Designing a minibinder against a bacterial DUF2141 protein

The starting design is a 63-residue minibinder with two helices joined by a loop. It lies mainly along the loops of its target, a bacterial DUF2141 domain-containing protein, and also reaches a few strand residues.

Starting design: SKEEIKKELKEIKDEANKAVAEFVARRVARAGRPPTISDLYVSWKIQQKIDKLYEKIVEYLDQ

Target: MKQILIVLSALLLLSSFSNTKEEYSLTIKVENLRNSKGVLQVALYNKDGSIPDEQYKNYYKLQTTNIESGNAEVTFKNLPKGRYAINILHDENKNGKIDKGLILPKEGIGFSNYQSIGLTNRPNYKKASFDLFQDKKIKVKVIYM

In silico complex, binder last:
């Protein structure tokens, strides 16, 4: 009797594992950075209304990476299926407080799906966002003022 | 009508957003420099507030 309960309990545990949600990788490639000084900061967003996010209070995940020969690449792993948007920041001084709520005078910024930004071309989540339902690689353009 | 009000609200929103961007552009021009990222965020924050107010009013009218 007890062995049957142990086997049934194990089968229930195995069926719970079969409900694991699919997860995907997102790779962000940035080219043509104007120099290789400092770091590239990459912020990942998953909520409507969350960008442009001047104070970096609304991101889902954030990574920094070194810049090699004007290029940088970041991978976010284990992302559930959904919609996401990207902000990038070239923090040339490395004095950078990538802590929330502080934006120093930075010269390079970008958003996914944006080839230009300006006083009248304000980024928003709906336009910046994209679907992630398989592993994906995207390029994001850095824009210097 | 409700649809006429929504149309006028959208026009006011668009005009206000343009005026904010032009105000910041004139300020930058007087300083004799290109806009910085900080200048962009000044303009964008005000525009976001205007858009959010418009959206709230539209949601109210659509109840």
């Amino acid at each position: 009797m007890k062995q049957i309960l142990i086997v049934l309990s194990a089968l229930l545990l195995l069926s719970s594992f079969s409900n694991t949600k699919e997860e995907y990788s997102l790779t962000i490639k940035v080219e043509n950075l104007r120099n290789s000084k400092g770091v590239l900061q990459v912020a990942l967003y998953n909520k409507d209304g969350s960008i442009p996010d001047e104070q970096y209070k609304n991101y889902y995940k954030l990574q920094t990476t070194n810049i090699e020969s004007g290029n940088a690449e970041v991978t976010f792993k284990n992302l559930p299926k959904g919609r996401y948007a990207i902000n990038i920041l070239h923090d040339e001084n490395k004095n950078g407080k990538i802590d929330k709520g502080l934006i120093l005078p930075k010269e390079g910024i970008g958003f996914s799906n944006y080839q230009s930004i300006g006083l009248t071309n304000r980024p928003n989540y709906k336009k910046a966002s994209f679907d992630l339902f398989q592993d994906k690689k995207i390029k994001v353009k850095v824009i210097y003022m | 009508s409700k649809e006429e009000i929504k149309k006028e609200l959208k026009e006011i929103k668009d005009e206000a957003n343009k005026a904010v961007a032009e105000f910041v552009a004139r300020r930058v021009a007087r300083a004799g420099r290109p806009p910085t990222i900080s200048d962009l965020y000044v303009s964008w924050k005000i525009q976001q507030k205007i858009d959010k107010l418009y959206e709230k009013i539209v949601e109210y009218l659509d109840q």

The binder's second helix supplies most of the interface. Its I37, L40, Y41 and W44 cover a largely nonpolar patch that includes target P52, I109, I117, L119 and M145, while its K45 and D51 form salt bridges with target E54 and R122, respectively. From the first helix, A21 and V24 rest on target L119. All structures and binding outcomes here are computer predictions, not measurements. Every change is made to the binder, and each round builds on the working design, the highest-scoring one so far.

1. W44I replaces a tryptophan that lies against target P52, F111, I117, G118, R122 and P123 and hydrogen-bonds to the G118 backbone. Predicted affinity falls sharply, and the starting design stays. The variant has no reliable modelled position on the target. Isoleucine probably cannot fill the space of the broad indole ring, and its side chain cannot donate a hydrogen bond.

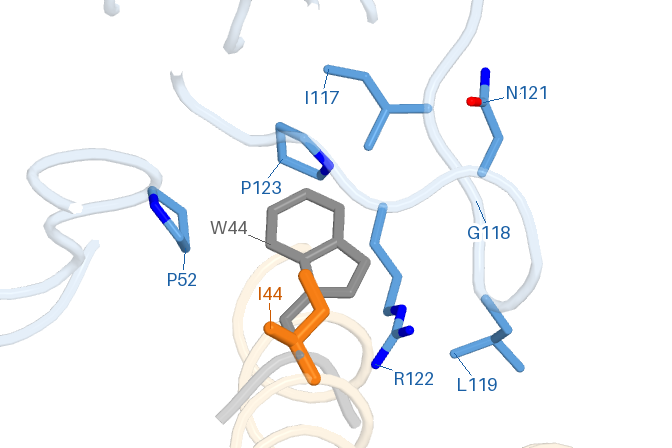
W44I, with the old side chain in gray, the new one in orange, and target residues including P52, G118 and R122 in blue. Each close-up shows one of several predicted models, with close polar atoms joined by dashes; only those that persist from model to model count as bonds in the text.

2. P35L alters a loop residue that only grazes target M145. The variant scores above the start and becomes the working design. L35 settles against both L119 and M145 of the target, so the longer side chain likely extends the hydrophobic interface. This appears to outweigh lost packing between binder W44 and target G118, and between binder Q47 and target R122.

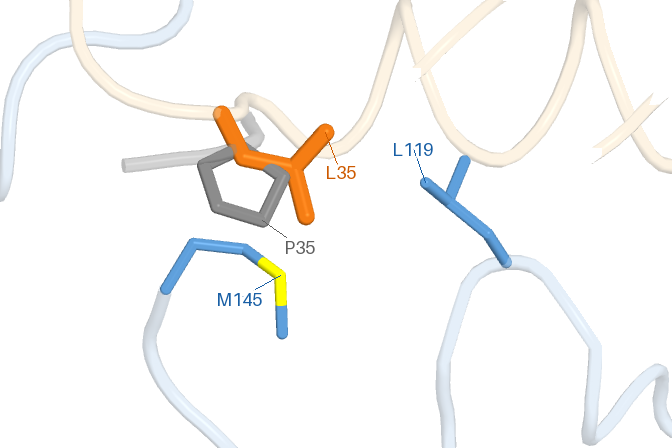
P35L beside target L119 and M145.

3. D39A, S43P and Q48M come together in the second helix. D39 brushes target L119, while S43 and Q48 hydrogen-bond to the target backbone at L119 and I51, respectively. Predicted affinity falls, and the changes are dropped. M48 meets target I51, P52 and R122, but both hydrogen bonds disappear, as does one from binder Q47 to the L119 backbone. A proline distorting the helix is a plausible cause, though it is not tested alone.

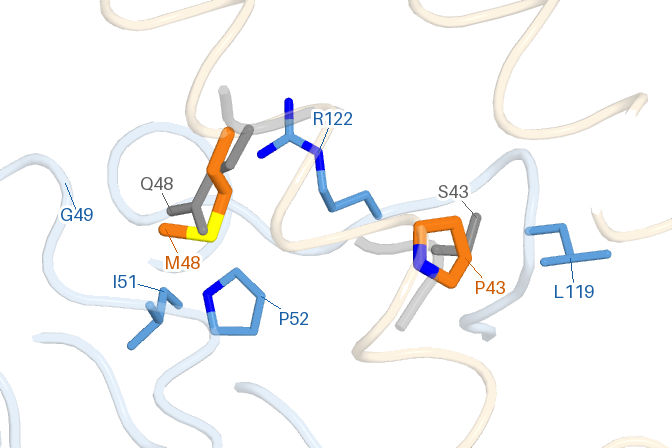
Q48M and S43P near target I51, P52, L119 and R122.

4. This round combines T36F, L40Y and W44G. T36 has only marginal contact with target M145, L40 covers target I117, G118, L119 and M145, and W44 sits between target P52 and the loop carrying G118 and R122. The result scores far below the working design and is discarded. No dependable complex emerges. Removing the tryptophan could explain this, as in round 1, although the two added rings may contribute.

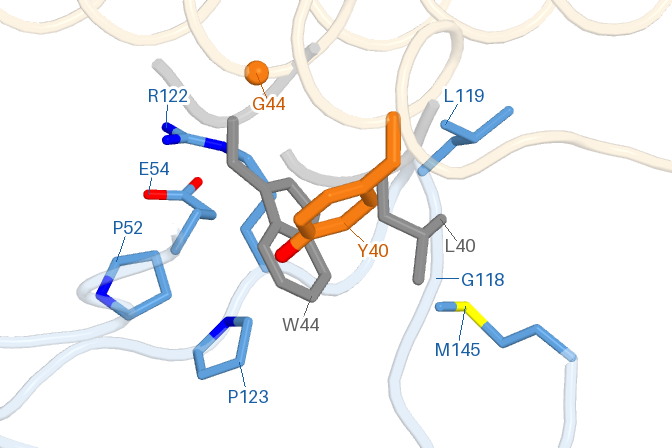
L40Y and W44G with target P52, G118, L119, R122 and M145.

5. The changes are A21G, Y41W and Q47E. Beforehand, A21 touches target L119 and T120, Y41 touches target P52, E54 and I109, and Q47 bonds to the target's L119 backbone. Predicted affinity falls, so none is kept. W41 adds contact with target D53 and E47 forms a salt bridge with target R122, but G21 hardly reaches L119, and binder positions 43 and 47 lose their bonds to its backbone. A looser hold on that loop, perhaps with glycine destabilizing the first helix, may outweigh the gains.

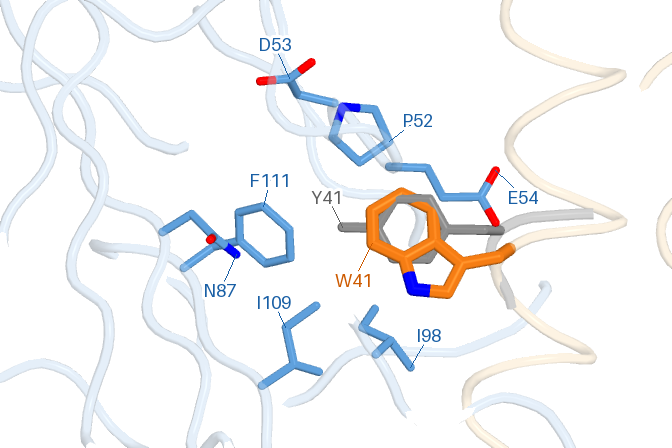
Y41W among target P52, D53, E54 and I109.

6. K45Y exchanges the lysine paired with target E54 for a tyrosine. It scores below the working design, and K45 stays. Y45 finds no lasting contact with the target, which suggests that a useful charge attraction is given up with nothing in return.

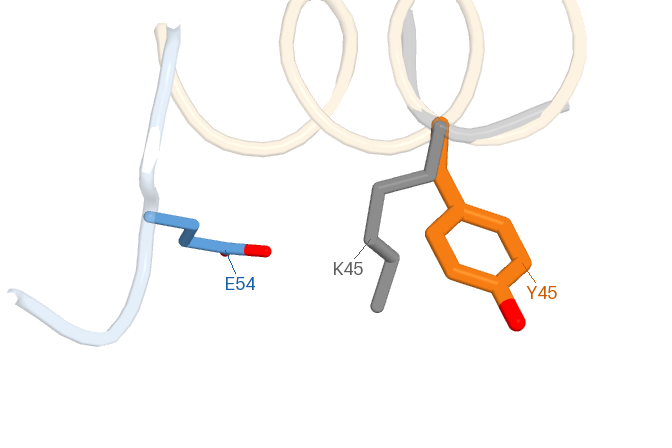
K45Y next to target E54.

7. A21V, L35M and S38F are tried together. A21 rests on target L119 and T120, L35 on target L119 and M145, and S38 has no regular partner. Predicted affinity falls, and the set is rejected. V21 keeps the same neighbours, F38 merely skims target L104, and M35 loses target M145. Binder S43 also loses its bond to the target backbone. Methionine may fit less snugly than branched leucine, but the effects cannot be separated.

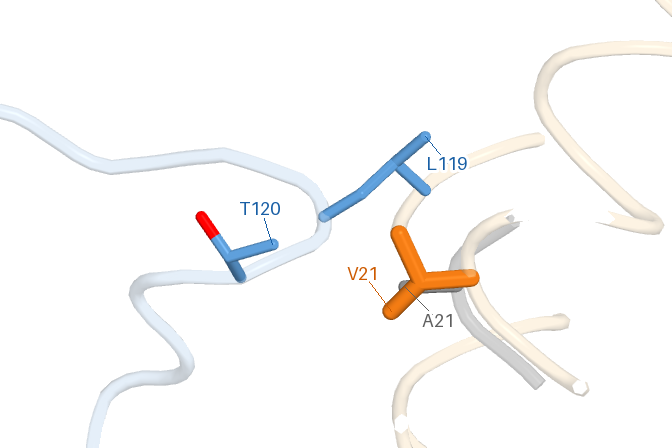
A21V facing target L119 and T120.

8. Next come F23A, S43A and Q48N. F23 makes no sustained target contact, while S43 and Q48 bond to the target backbone at L119 and I51. Predicted affinity rises, and all three enter the working design. Both of those bonds go, but N48 now hydrogen-bonds to target R122, and binder Q47 lies against that arginine and bonds to it through its own backbone. Closer engagement of R122 may explain the gain, though no single change can be credited. The S43 hydrogen bond appears dispensable in this setting.

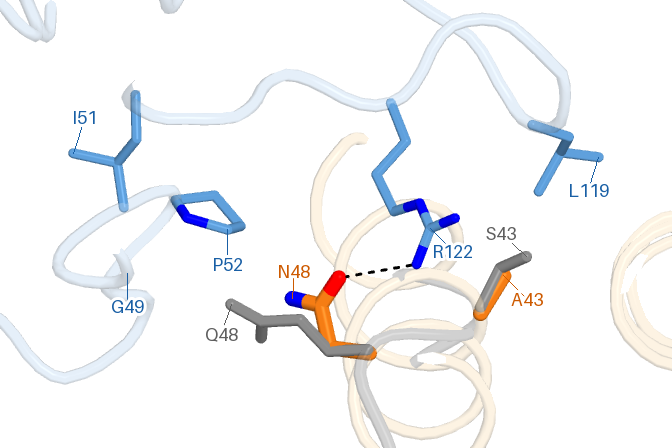
Q48N and S43A with target I51, P52, L119 and R122.

9. P34K puts a lysine at a loop position with no consistent target contact. Predicted affinity is essentially unchanged, and the working design keeps P34. K34 only grazes target M145, and binder W44 loses its packing against target G118. The position is probably too peripheral to matter much.

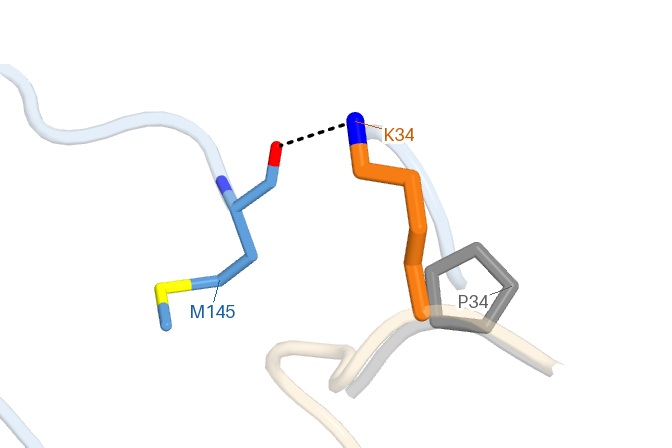
P34K near target M145.

10. I37Y, L40W and W44I change three nonpolar residues of the second helix. I37 contacts target G108, I109 and M145, L40 covers target I117 to L119 and M145, and W44 holds its site by target P52 and G118. The variant scores far below the working design and is set aside. It cannot be placed on the target with confidence. W44I alone did similar damage earlier, so little can be inferred about the other two changes.

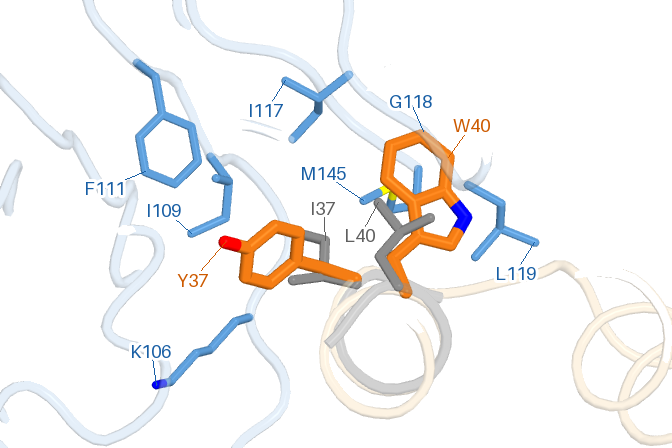
I37Y and L40W with target I109, I117, L119 and M145.

11. E55D shortens an acidic side chain that has no stable contact with the target. The two versions score about level, and E55 is retained. D55 likewise finds no partner. Binder I37 and Y41 gain contact with target I98 while Y41 loses target I109, shifts that seem to have little net effect.

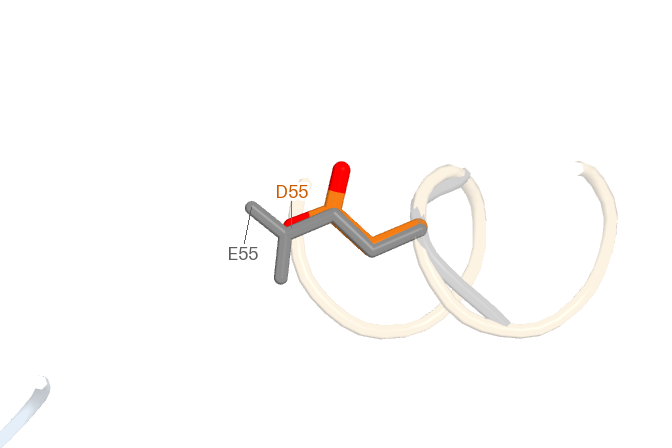
E55D, with no target residue close enough to be drawn.

12. Q47I replaces the glutamine that lies along target R122 and bonds to it through the binder backbone. Predicted affinity falls steeply, so Q47 stays. I47 makes only glancing contact with target L119 and R122. Although binder N48 gains packing against R122, binder D51 loses its salt bridge to it. A shorter, branched, nonpolar residue probably disrupts the polar network that positions the arginine.

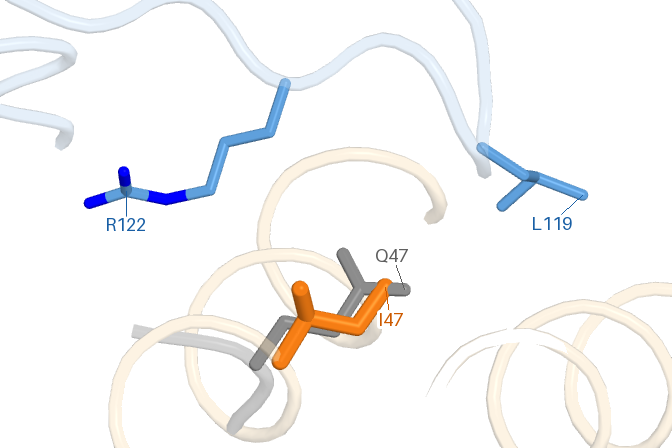
Q47I beside target L119 and R122.

13. V42E introduces a negative charge where valine has no persistent target partner. Predicted affinity holds steady, and the change is not carried forward. E42 also stays out of the interface, which likely explains why such different side chains are both tolerated.

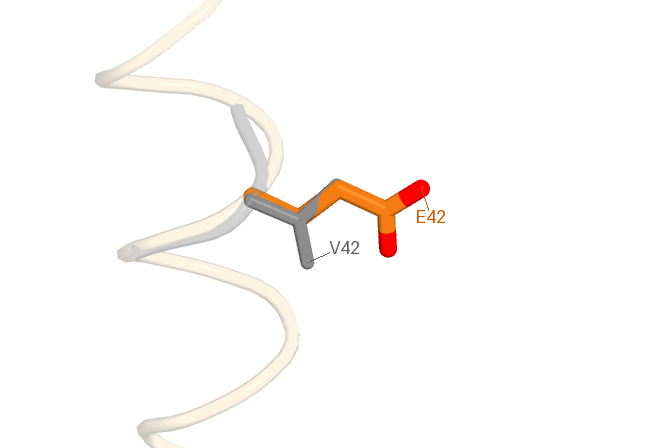
V42E, shown without target residues because none is near enough.

14. K18M, P34K and I57A alter the first helix, the loop and the second helix, at positions that all lack regular target contact. The combination scores above the working design and takes its place. M18 now rests on target T120, while K34 and A57 have no lasting target partners. The methionine's added packing is the most visible explanation, and P34K alone was neutral, but an indirect effect of I57A cannot be excluded.

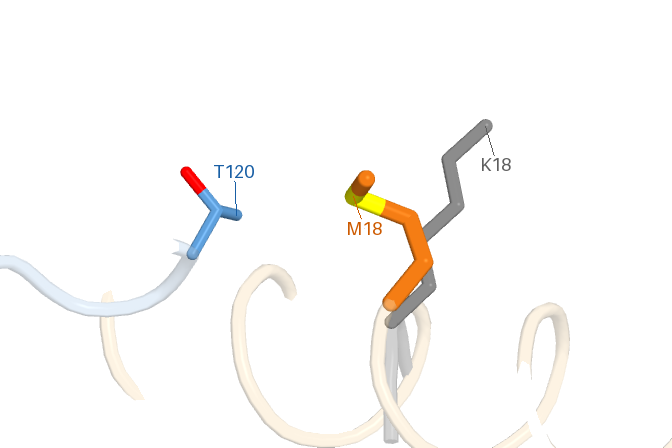
K18M next to target T120.

15. V24W, I37D and W44I are applied together. V24 touches target L119, I37 touches target I98, E107, G108, I109 and M145, and W44 lies among target P52, I117, R122 and P123, bonded to G118. There is a large fall in predicted affinity, and the working design stands. The variant yields no trustworthy bound structure. Losing the tryptophan is again a likely cause, and an aspartate in a mostly nonpolar site near target E107 may add to the cost.

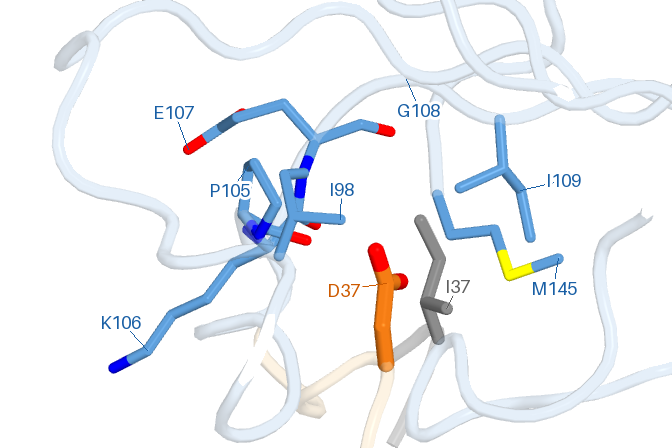
I37D among target I98, E107, G108, I109 and M145.

16. This round makes N17S, L40Y and D51H. N17 brushes target R122, L40 covers target I117 to L119 and M145, and D51 forms a salt bridge with R122. The variant scores below the working design and is not adopted. H51 still touches and hydrogen-bonds to R122 but lacks the charge pairing, Y40 loses target I117, and binder V24 loses target L119. Both the missing salt bridge and a poorly fitting ring could contribute.

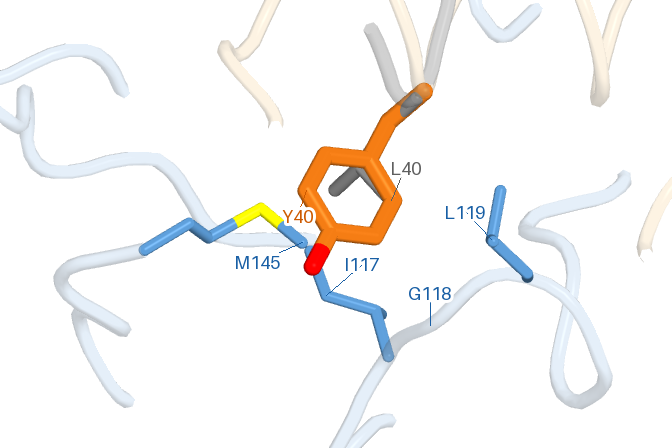
L40Y with target I117, G118, L119 and M145.

The best design overall is the one from round 14. It carries K18M, F23A, P34K, P35L, S43A, Q48N and I57A, scores far above the start, and has a confidently predicted interface.

Final design: SKEEIKKELKEIKDEANMAVAEAVARRVARAGRKLTISDLYVAWKIQNKIDKLYEKAVEYLDQ

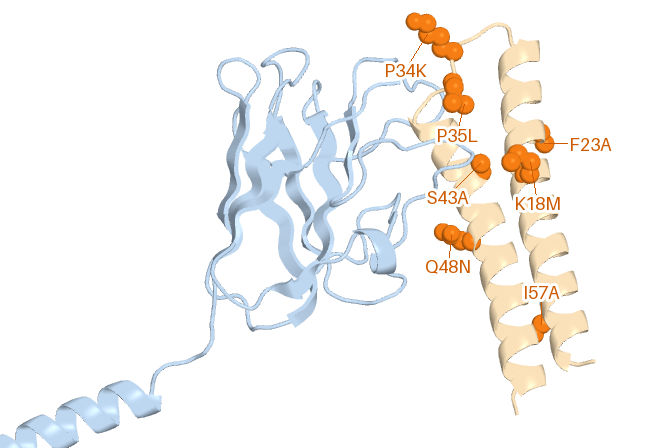
The final complex, with the target in pale blue, the binder in pale orange, and side chains that differ from the start as orange spheres.

The predictions favor a binder that grips the target loop from I117 to P123. Binder W44 is central, offering a broad ring and a hydrogen bond to the target's G118 backbone, and every variant without it scores far lower. Around it, medium-sized aliphatic residues are favored: binder L35 and L40 over target L119 and M145, and binder I37 by target I109, with Y41 alongside. From the first helix, M18, A21 and V24 cover target T120 and L119. Of these supporting positions, only 35 is tested alone.

At target R122, the predictions favor polar partners: binder Q47 lying along it, N48 hydrogen-bonding to it and D51 supplying a negative charge. Lysine is also preferred to tyrosine at binder position 45, although its salt bridge with target E54 is not among the final contacts. Binder positions 34, 42 and 55 tolerate the changes tried. The clearest things to avoid are a smaller residue at 44 and isoleucine at 47. With less certainty, because they come only in combinations, the predictions also disfavor aromatic rings at 40 and proline or glycine in the contacting helices.